The target is a PAS domain-containing protein from Rhodospirillales: MIPEPAPPLPHWPGLAGRRIAWARAEDMVTLPPRRVFAWWTAHAENGPPPREAFDVTQFGDIAENLYIIAATPDGFELRLAGEEYIRLFGLRRGWVWQTESTDPVIRDSAALLAFVNRAGRPLRTLGRLELIERHWIELEALVCPLAPGADGVAKFLGCTAAIPST

The starting binder is a nanobody: QVQLAETGGGLVQPGGARTLSCAASESRFTFIVMGWYRQAPGKPRELVAEIADIGALNYGDSLKGRFTISRDNAANTVNLQMNNLAPEDTALYYCNARLNLNGKRYEYWGQGTQVTVSS

Predicted complex (target, then binder):
Amino acid sequence: MIPEPAPPLPHWPGLAGRRIAWARAEDMVTLPPRRVFAWWTAHAENGPPPREAFDVTQFGDIAENLYIIAATPDGFELRLAGEEYIRLFGLRRGWVWQTESTDPVIRDSAALLAFVNRAGRPLRTLGRLELIERHWIELEALVCPLAPGADGVAKFLGCTAAIPST
Amino acid sequence: QVQLAETGGGLVQPGGARTLSCAASESRFTFIVMGWYRQAPGKPRELVAEIADIGALNYGDSLKGRFTISRDNAANTVNLQMNNLAPEDTALYYCNARLNLNGKRYEYWGQGTQVTVSS
């Protein structure tokens, strides 16, 4: 059987500083995306796995890099975030990316999440977090769609890790 | 040394609007979160709104819909648009900024700017 090629990704101008691609195991360079993608792939036989299939107690080594996002009427809400994710971005449970925003970063971040949910396939992102002028941290991120539960709400399991410098 | 300077306070009539602005003195840092808190006499300081460098927002429970936060990362400023002001919005409004540097969390506060909604 010849696998179908991955379709091209939409253009997101507000995310132009990121390199976004369909997630592939061979591309992962940090442990948290590698572990999460392996889990997702193993549980995605019939489409995205449900949130309840993810047992965080089996991922203690990367739990601090994990996050859970769920859709709301206004956008997408952070429902759970590990301590490293909080340290990197300063976000906590309850923070929201609003769908109706004139800010291109907010709008396109929400659009990317909506696309991941529709596509049913994980995306991998390489980006930078600028700290001081010309200094930055290279980041690897993965966002995986999850099946909606009985509530019908779109959900995502993701992670972000700093890429070690030499 | 980081200093946060609030502007835009003053006297406003009920139902009125006001925009607060806060500028950070230090341009060498990218703050991961900037926001606004307020404190009325005899009450604890409470969150008004926060905005992250990556665009996520957080509003205080009773303030969503009336207040809008925005951020200009190039100018290291954060703005708070306040609409339909009422006497209970009278408070000292403080700018807040947070930074992670070398694995440590730093938090900075402005001196505050008074907003008074007259009856």

The site is largely hydrophobic. The binder's CDR1 and CDR2 loops cover target F89, L91 and W95, while CDR1 and CDR3 meet target I132. Backbone hydrogen bonds tie the nanobody to target V96 and E133.

All structures and binding outcomes here are computed, not measured. Numbering is sequential along each chain and follows no antibody scheme.

## Step 1: Two aspartates and a glycine

What does S27G+A56D+Y59D do? Binder A56 rests against target L91, W95 and W97, Y59 grazes target Q98, and S27 has no regular partner.

Prediction: The trio is expected to hurt badly, and the nanobody can no longer be placed reliably. A charge at the greasy position 56 is a plausible cause, though no substitution is isolated.

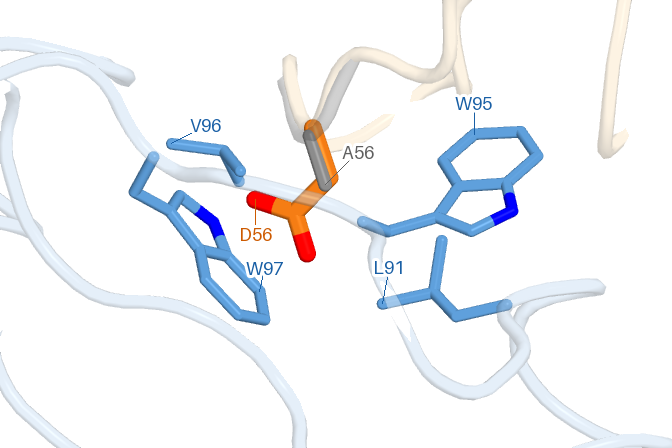
A56D laid onto the earlier pose, with the old side chain gray, the new one orange, and target L91, W95, V96 and W97 blue. Throughout, dashed lines are the polar contacts of just the one model drawn; the discussion ignores those that don't recur across predictions.

## Step 2: A lysine in CDR3

Does N102K matter, given that binder N102 makes no lasting contact with the target?

Prediction: The variant is predicted to bind more tightly and becomes the current lead. The lysine finds no steady partner either. Binder R28 gains a salt bridge with target E133, but the contacts do not explain how.

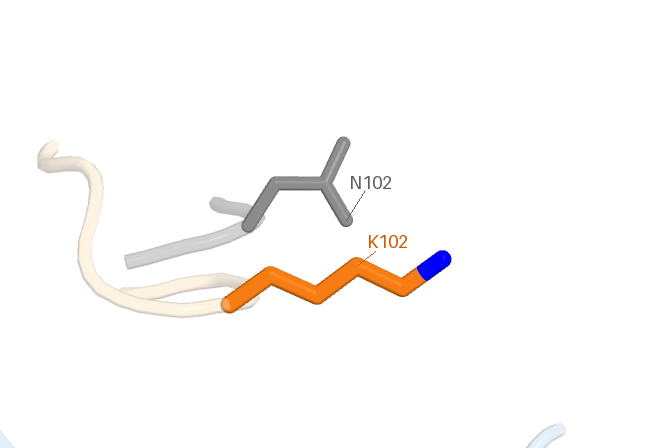
N102K, with no target residue near enough to draw.

## Step 3: Positions 30 and 105

How does T30Y+R105S fare? Binder T30 brushes target E130, and binder R105 sits near the like charge of target R92.

Prediction: This pair is predicted to bind far more weakly, with no dependable placement. Removing a repulsion seems harmless, so the bulky tyrosine is the likelier problem.

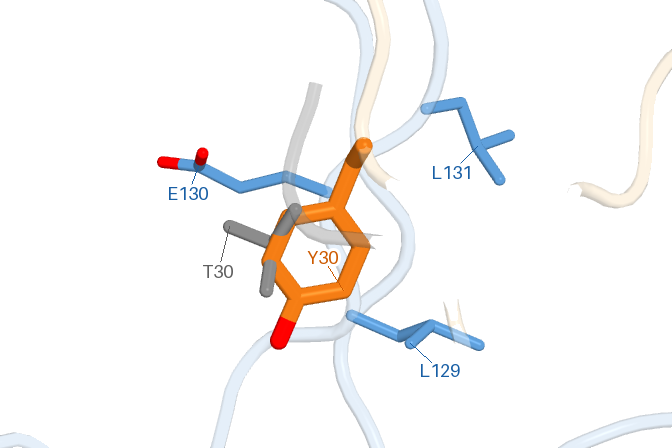
T30Y beside target L129, E130 and L131.

## Step 4: Trimming position 51

Binder I51 leans on target I106. What happens when I51V removes one carbon?

Prediction: Binding is expected to stay about the same, so the current lead keeps I51. Valine still reaches target I106, which may explain the tolerance.

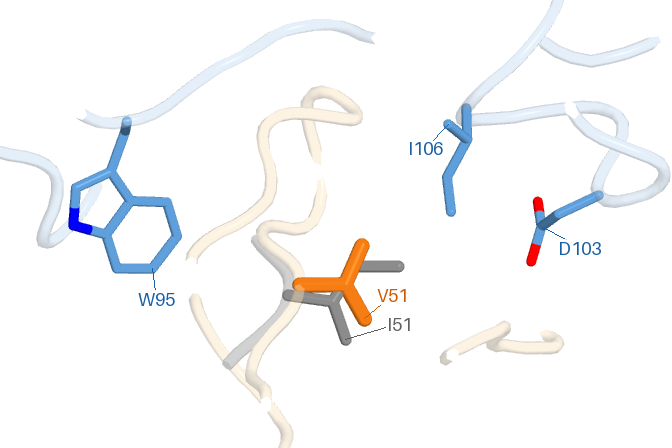
I51V with target W95, D103 and I106.

## Step 5: Threonine at 58

Binder N58 lies against target W95. What comes of N58T, an exchange of small polar residues?

Prediction: It is expected to hurt severely, leaving no trustworthy model of the complex. Threonine branches close to the backbone and may fit the tryptophan less well than a flat amide does.

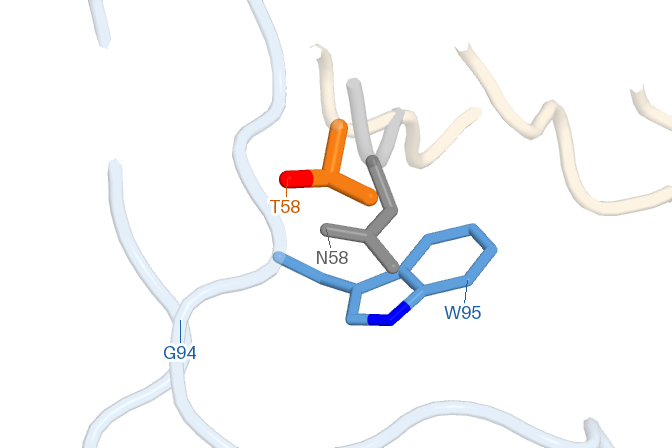
N58T next to target G94 and W95.

## Step 6: Positions 50 and 100

What about E50D+N100G? Binder E50 contacts target W95, while binder N100 touches target R87 and hydrogen-bonds to its backbone.

Prediction: The design is predicted to bind much more weakly, and its position becomes uncertain. Both substitutions shorten a contacting side chain, so either could be responsible.

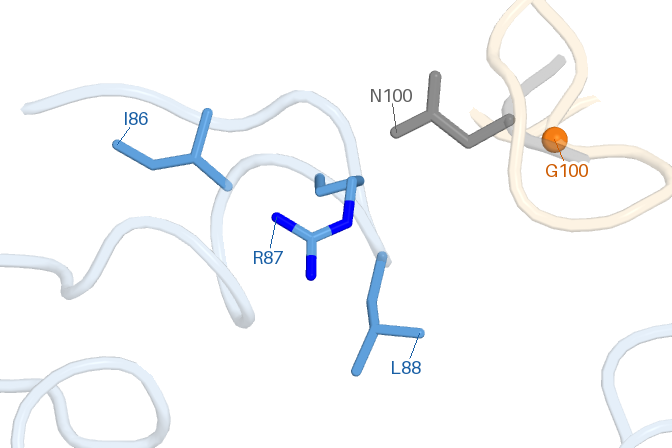
N100G laid onto the earlier pose, near target I86, R87 and L88.

## Step 7: Positions 56 and 105

What follows from A56G+R105S? Binder A56 sits among target L91, W95 and W97, and binder R105 neighbors the positive target R92.

Prediction: Together they are expected to help, and both join the current lead. G56 lightly touches alanine's former partners plus target V96 and I106. S105 has no stable contact, and the like-charge pairing is gone.

Elsewhere, binder A52 reaches target L91, and binder R71 trades a backbone hydrogen bond with target D103 for a salt bridge. Binder I54 exchanges backbone hydrogen bonds to target W97 and S109 for one to target R18. The gain may reflect CDR2 settling differently, reduced repulsion, or both.

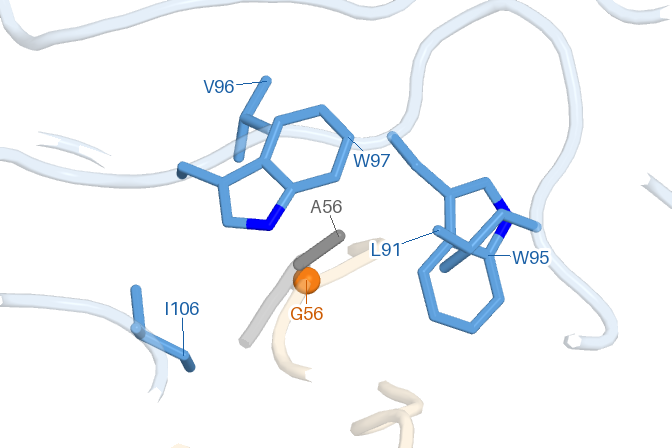
A56G among target L91, W95, V96, W97 and I106.

## Step 8: Two valines

How does the interface take I32V+L57V? Binder I32 meets target F89. Binder L57 pairs its backbone with target V96 and touches target Q98 and I106.

Prediction: The substitutions are expected to hurt greatly, and no convincing complex emerges. Shorter side chains may leave gaps at either position.

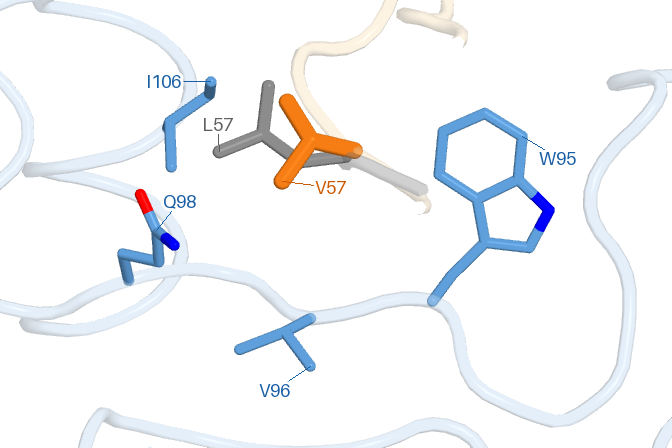
L57V with target W95, V96, Q98 and I106.

## Step 9: Positions 54, 57 and 105

What does I54V+L57T+S105R bring? Binder I54 nestles against target F89 and L91, with a backbone hydrogen bond to target R18. Binder L57 lies along target V96, and S105 has no consistent partner.

Prediction: This variant is predicted to bind far more weakly and cannot be placed with confidence. Reduced packing at 54 or renewed repulsion at 105 could contribute, but the three effects cannot be separated.

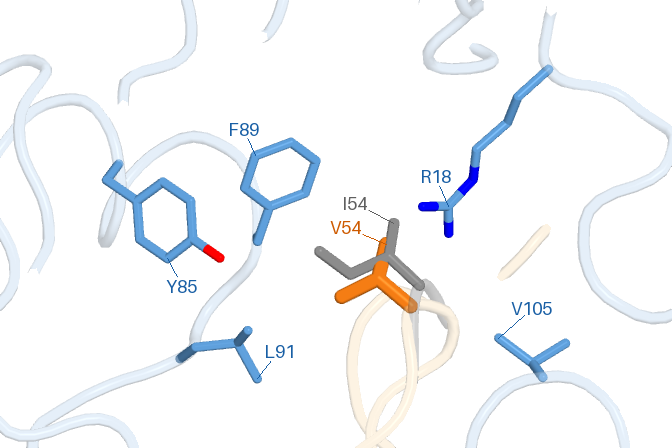
I54V amid target R18, Y85, F89, L91 and V105.

## Step 10: Replacing two leucines

Binder L57 contacts target V96, Q98 and I106, and binder L101 rests on target I132. Where does L57T+L101Y lead?

Prediction: The pair is expected to hurt substantially. Yet T57 keeps the backbone pairing and hydrogen-bonds to target Q98, while Y101 touches target L131 and I132. These reasonable-looking contacts do not account for the drop.

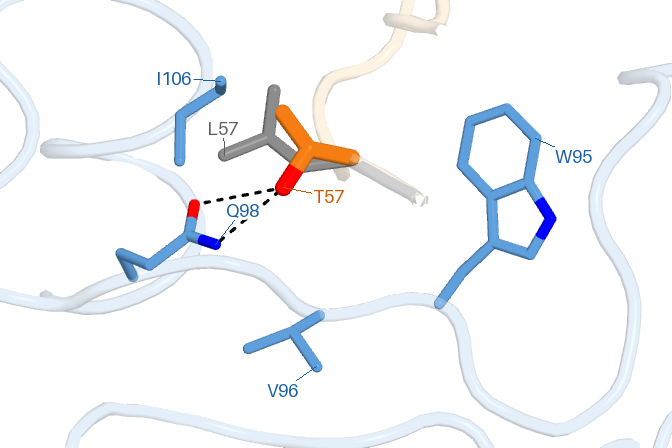
L57T alongside target W95, V96, Q98 and I106.

## Step 11: Reshaping CDR2 side chains

What is the effect of I54V+L57I, which keeps both positions hydrophobic? Binder I54 covers target F89 and L91, and the L57 side chain meets target Q98 and I106.

Prediction: The nanobody is predicted to bind much more weakly, with no reliable docked position. Both variants carrying I54V have now fared poorly, which casts suspicion on it, although it is never tested alone.

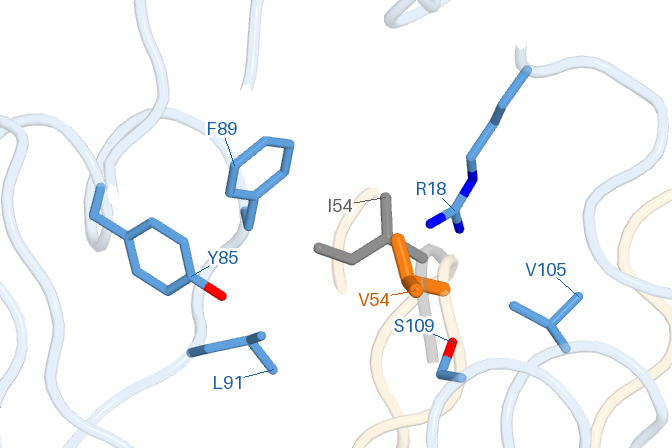
I54V laid onto the earlier pose, with target R18, Y85, F89, L91, V105 and S109.

## Step 12: One substitution per loop

How does F29I+L57T+L99I play out? Binder F29 leans on target I132, L57 contacts target V96, Q98 and I106, and L99 has no steady partner.

Prediction: The combination is predicted to bind more tightly and becomes the current lead. T57 keeps its backbone pairing with target V96 and adds a side-chain hydrogen bond to that backbone, while binder I54 loses its bond to target R18.

Contacts also gather around target L131. Binder I29 grazes it, I99 and L101 press against it, and T30 pairs with its backbone. Burying this leucine may drive the gain, though no single substitution can claim it. Since L57T is tolerated here, L101Y looks the likelier culprit in step 10.

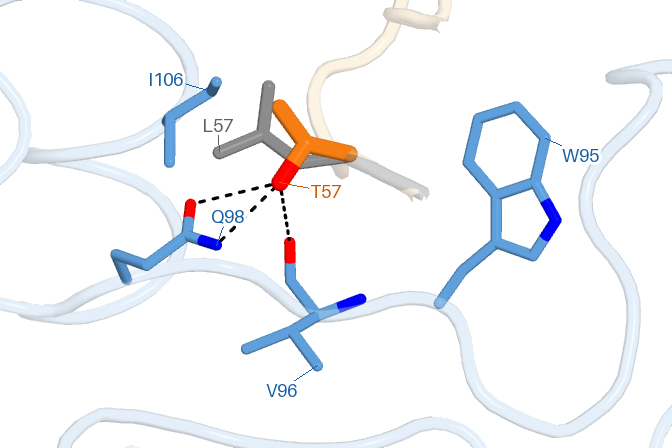
L57T facing target W95, V96, Q98 and I106.

## Step 13: Glycine at 100

Binder N100 hydrogen-bonds to the backbone of target R87. What does N100G do alone?

Prediction: It is expected to hurt sharply, and the complex is no longer modelled with confidence. Losing that bond, and perhaps loosening CDR3, is the probable reason and could also explain step 6.

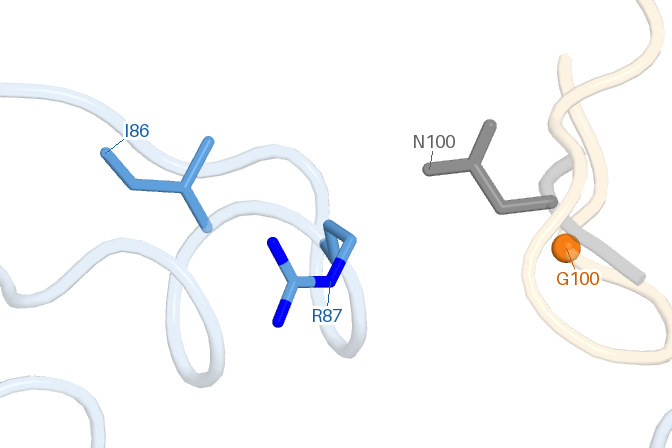
N100G beside target I86 and R87.

## Step 14: A glutamate in CDR3

Binder G103 has no persistent target contact. Does G103E make a difference?

Prediction: This design is predicted to bind far more weakly. The glutamate finds no steady partner, but the nanobody shifts. Binder R28 stops packing against target E133, T30 loses its backbone bond with target L131, and T57 loses its side-chain bond to target V96. The loop may need a shape that glycine adopts more easily.

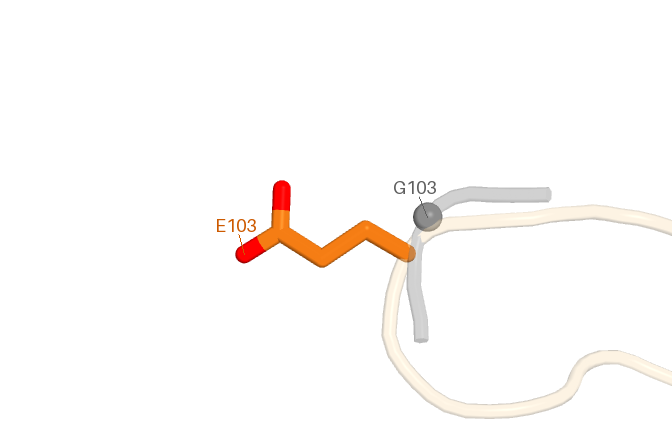
G103E, with no target residue within drawing range.

## Step 15: Positions 54 and 58

What results from I54G+N58T? Binder I54 lies on target F89 and L91, and N58 on target W95.

Prediction: These are expected to hurt heavily, with no credible bound arrangement. N58T was already damaging alone, and deleting the isoleucine side chain probably adds a cavity.

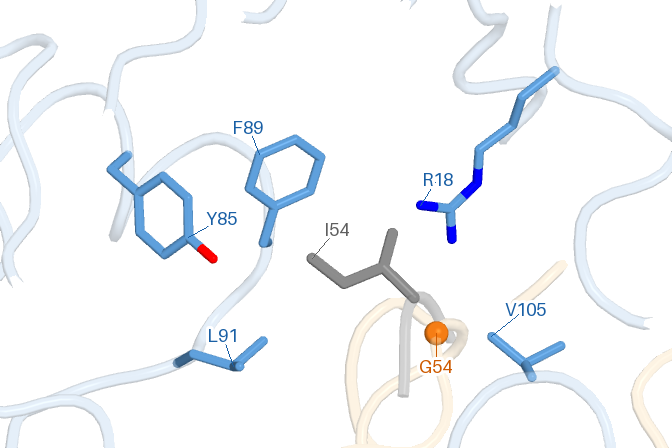
I54G laid onto the earlier pose, near target R18, Y85, F89, L91 and V105.

## Step 16: Leucine at 52

Binder A52 touches target L91 and W95. How does this hydrophobic patch respond to A52L?

Prediction: The variant is predicted to bind much more weakly, and its placement is unreliable. The chemistry matches, but there is probably too little room for leucine.

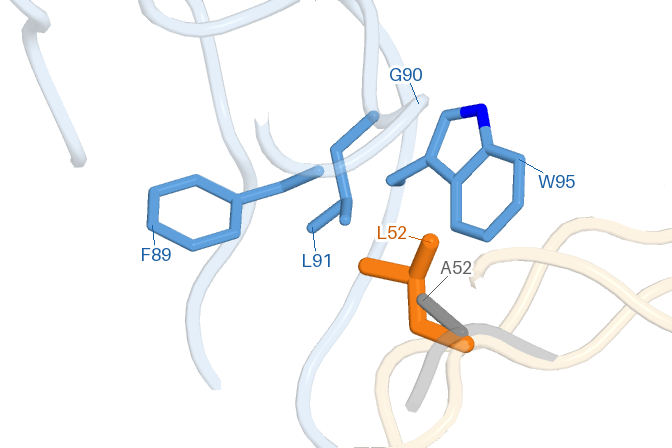
A52L laid onto the earlier pose, with target F89, G90, L91 and W95.

## The resulting design

The best design comes from step 12. It carries F29I+A56G+L57T+L99I+N102K+R105S and is predicted to bind far more tightly than the start, with a confidently modelled interface.

Its sequence is: QVQLAETGGGLVQPGGARTLSCAASESRITFIVMGWYRQAPGKPRELVAEIADIGGTNYGDSLKGRFTISRDNAANTVNLQMNNLAPEDTALYYCNARINLKGKSYEYWGQGTQVTVSS

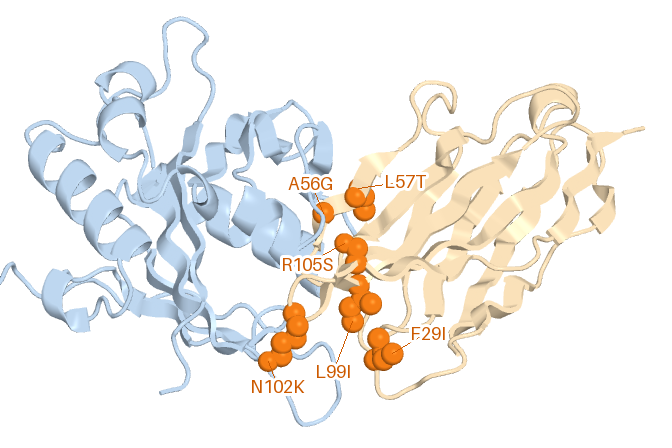
The final complex, with the target pale blue, the binder pale orange, and side chains that differ from the start as orange spheres.

## What this target wants

The predictions favor a close hydrophobic fit over target F89, L91 and W95, supplied by binder I32, V33 and I54, with small residues at 52 and 56. Binder E50 and N58 also lie against the tryptophan. A second patch, target L131 and I132, is covered by aliphatic side chains at binder positions 99 and 101.

Around these patches, the favored design grips the target's backbone: binder R28 bonds to target E133, T30 to target E130 and L131, T57 to target V96, and N100 to target R87. Binder R71 adds a salt bridge with target D103.

The clearest things to avoid, each modelled alone, are bulk at binder position 52, threonine at 58, loss of the N100 side chain, and glutamate in place of G103. Combined substitutions also argue, less firmly, against aspartate at 56, tyrosine at 30 or 101, and shortening I54.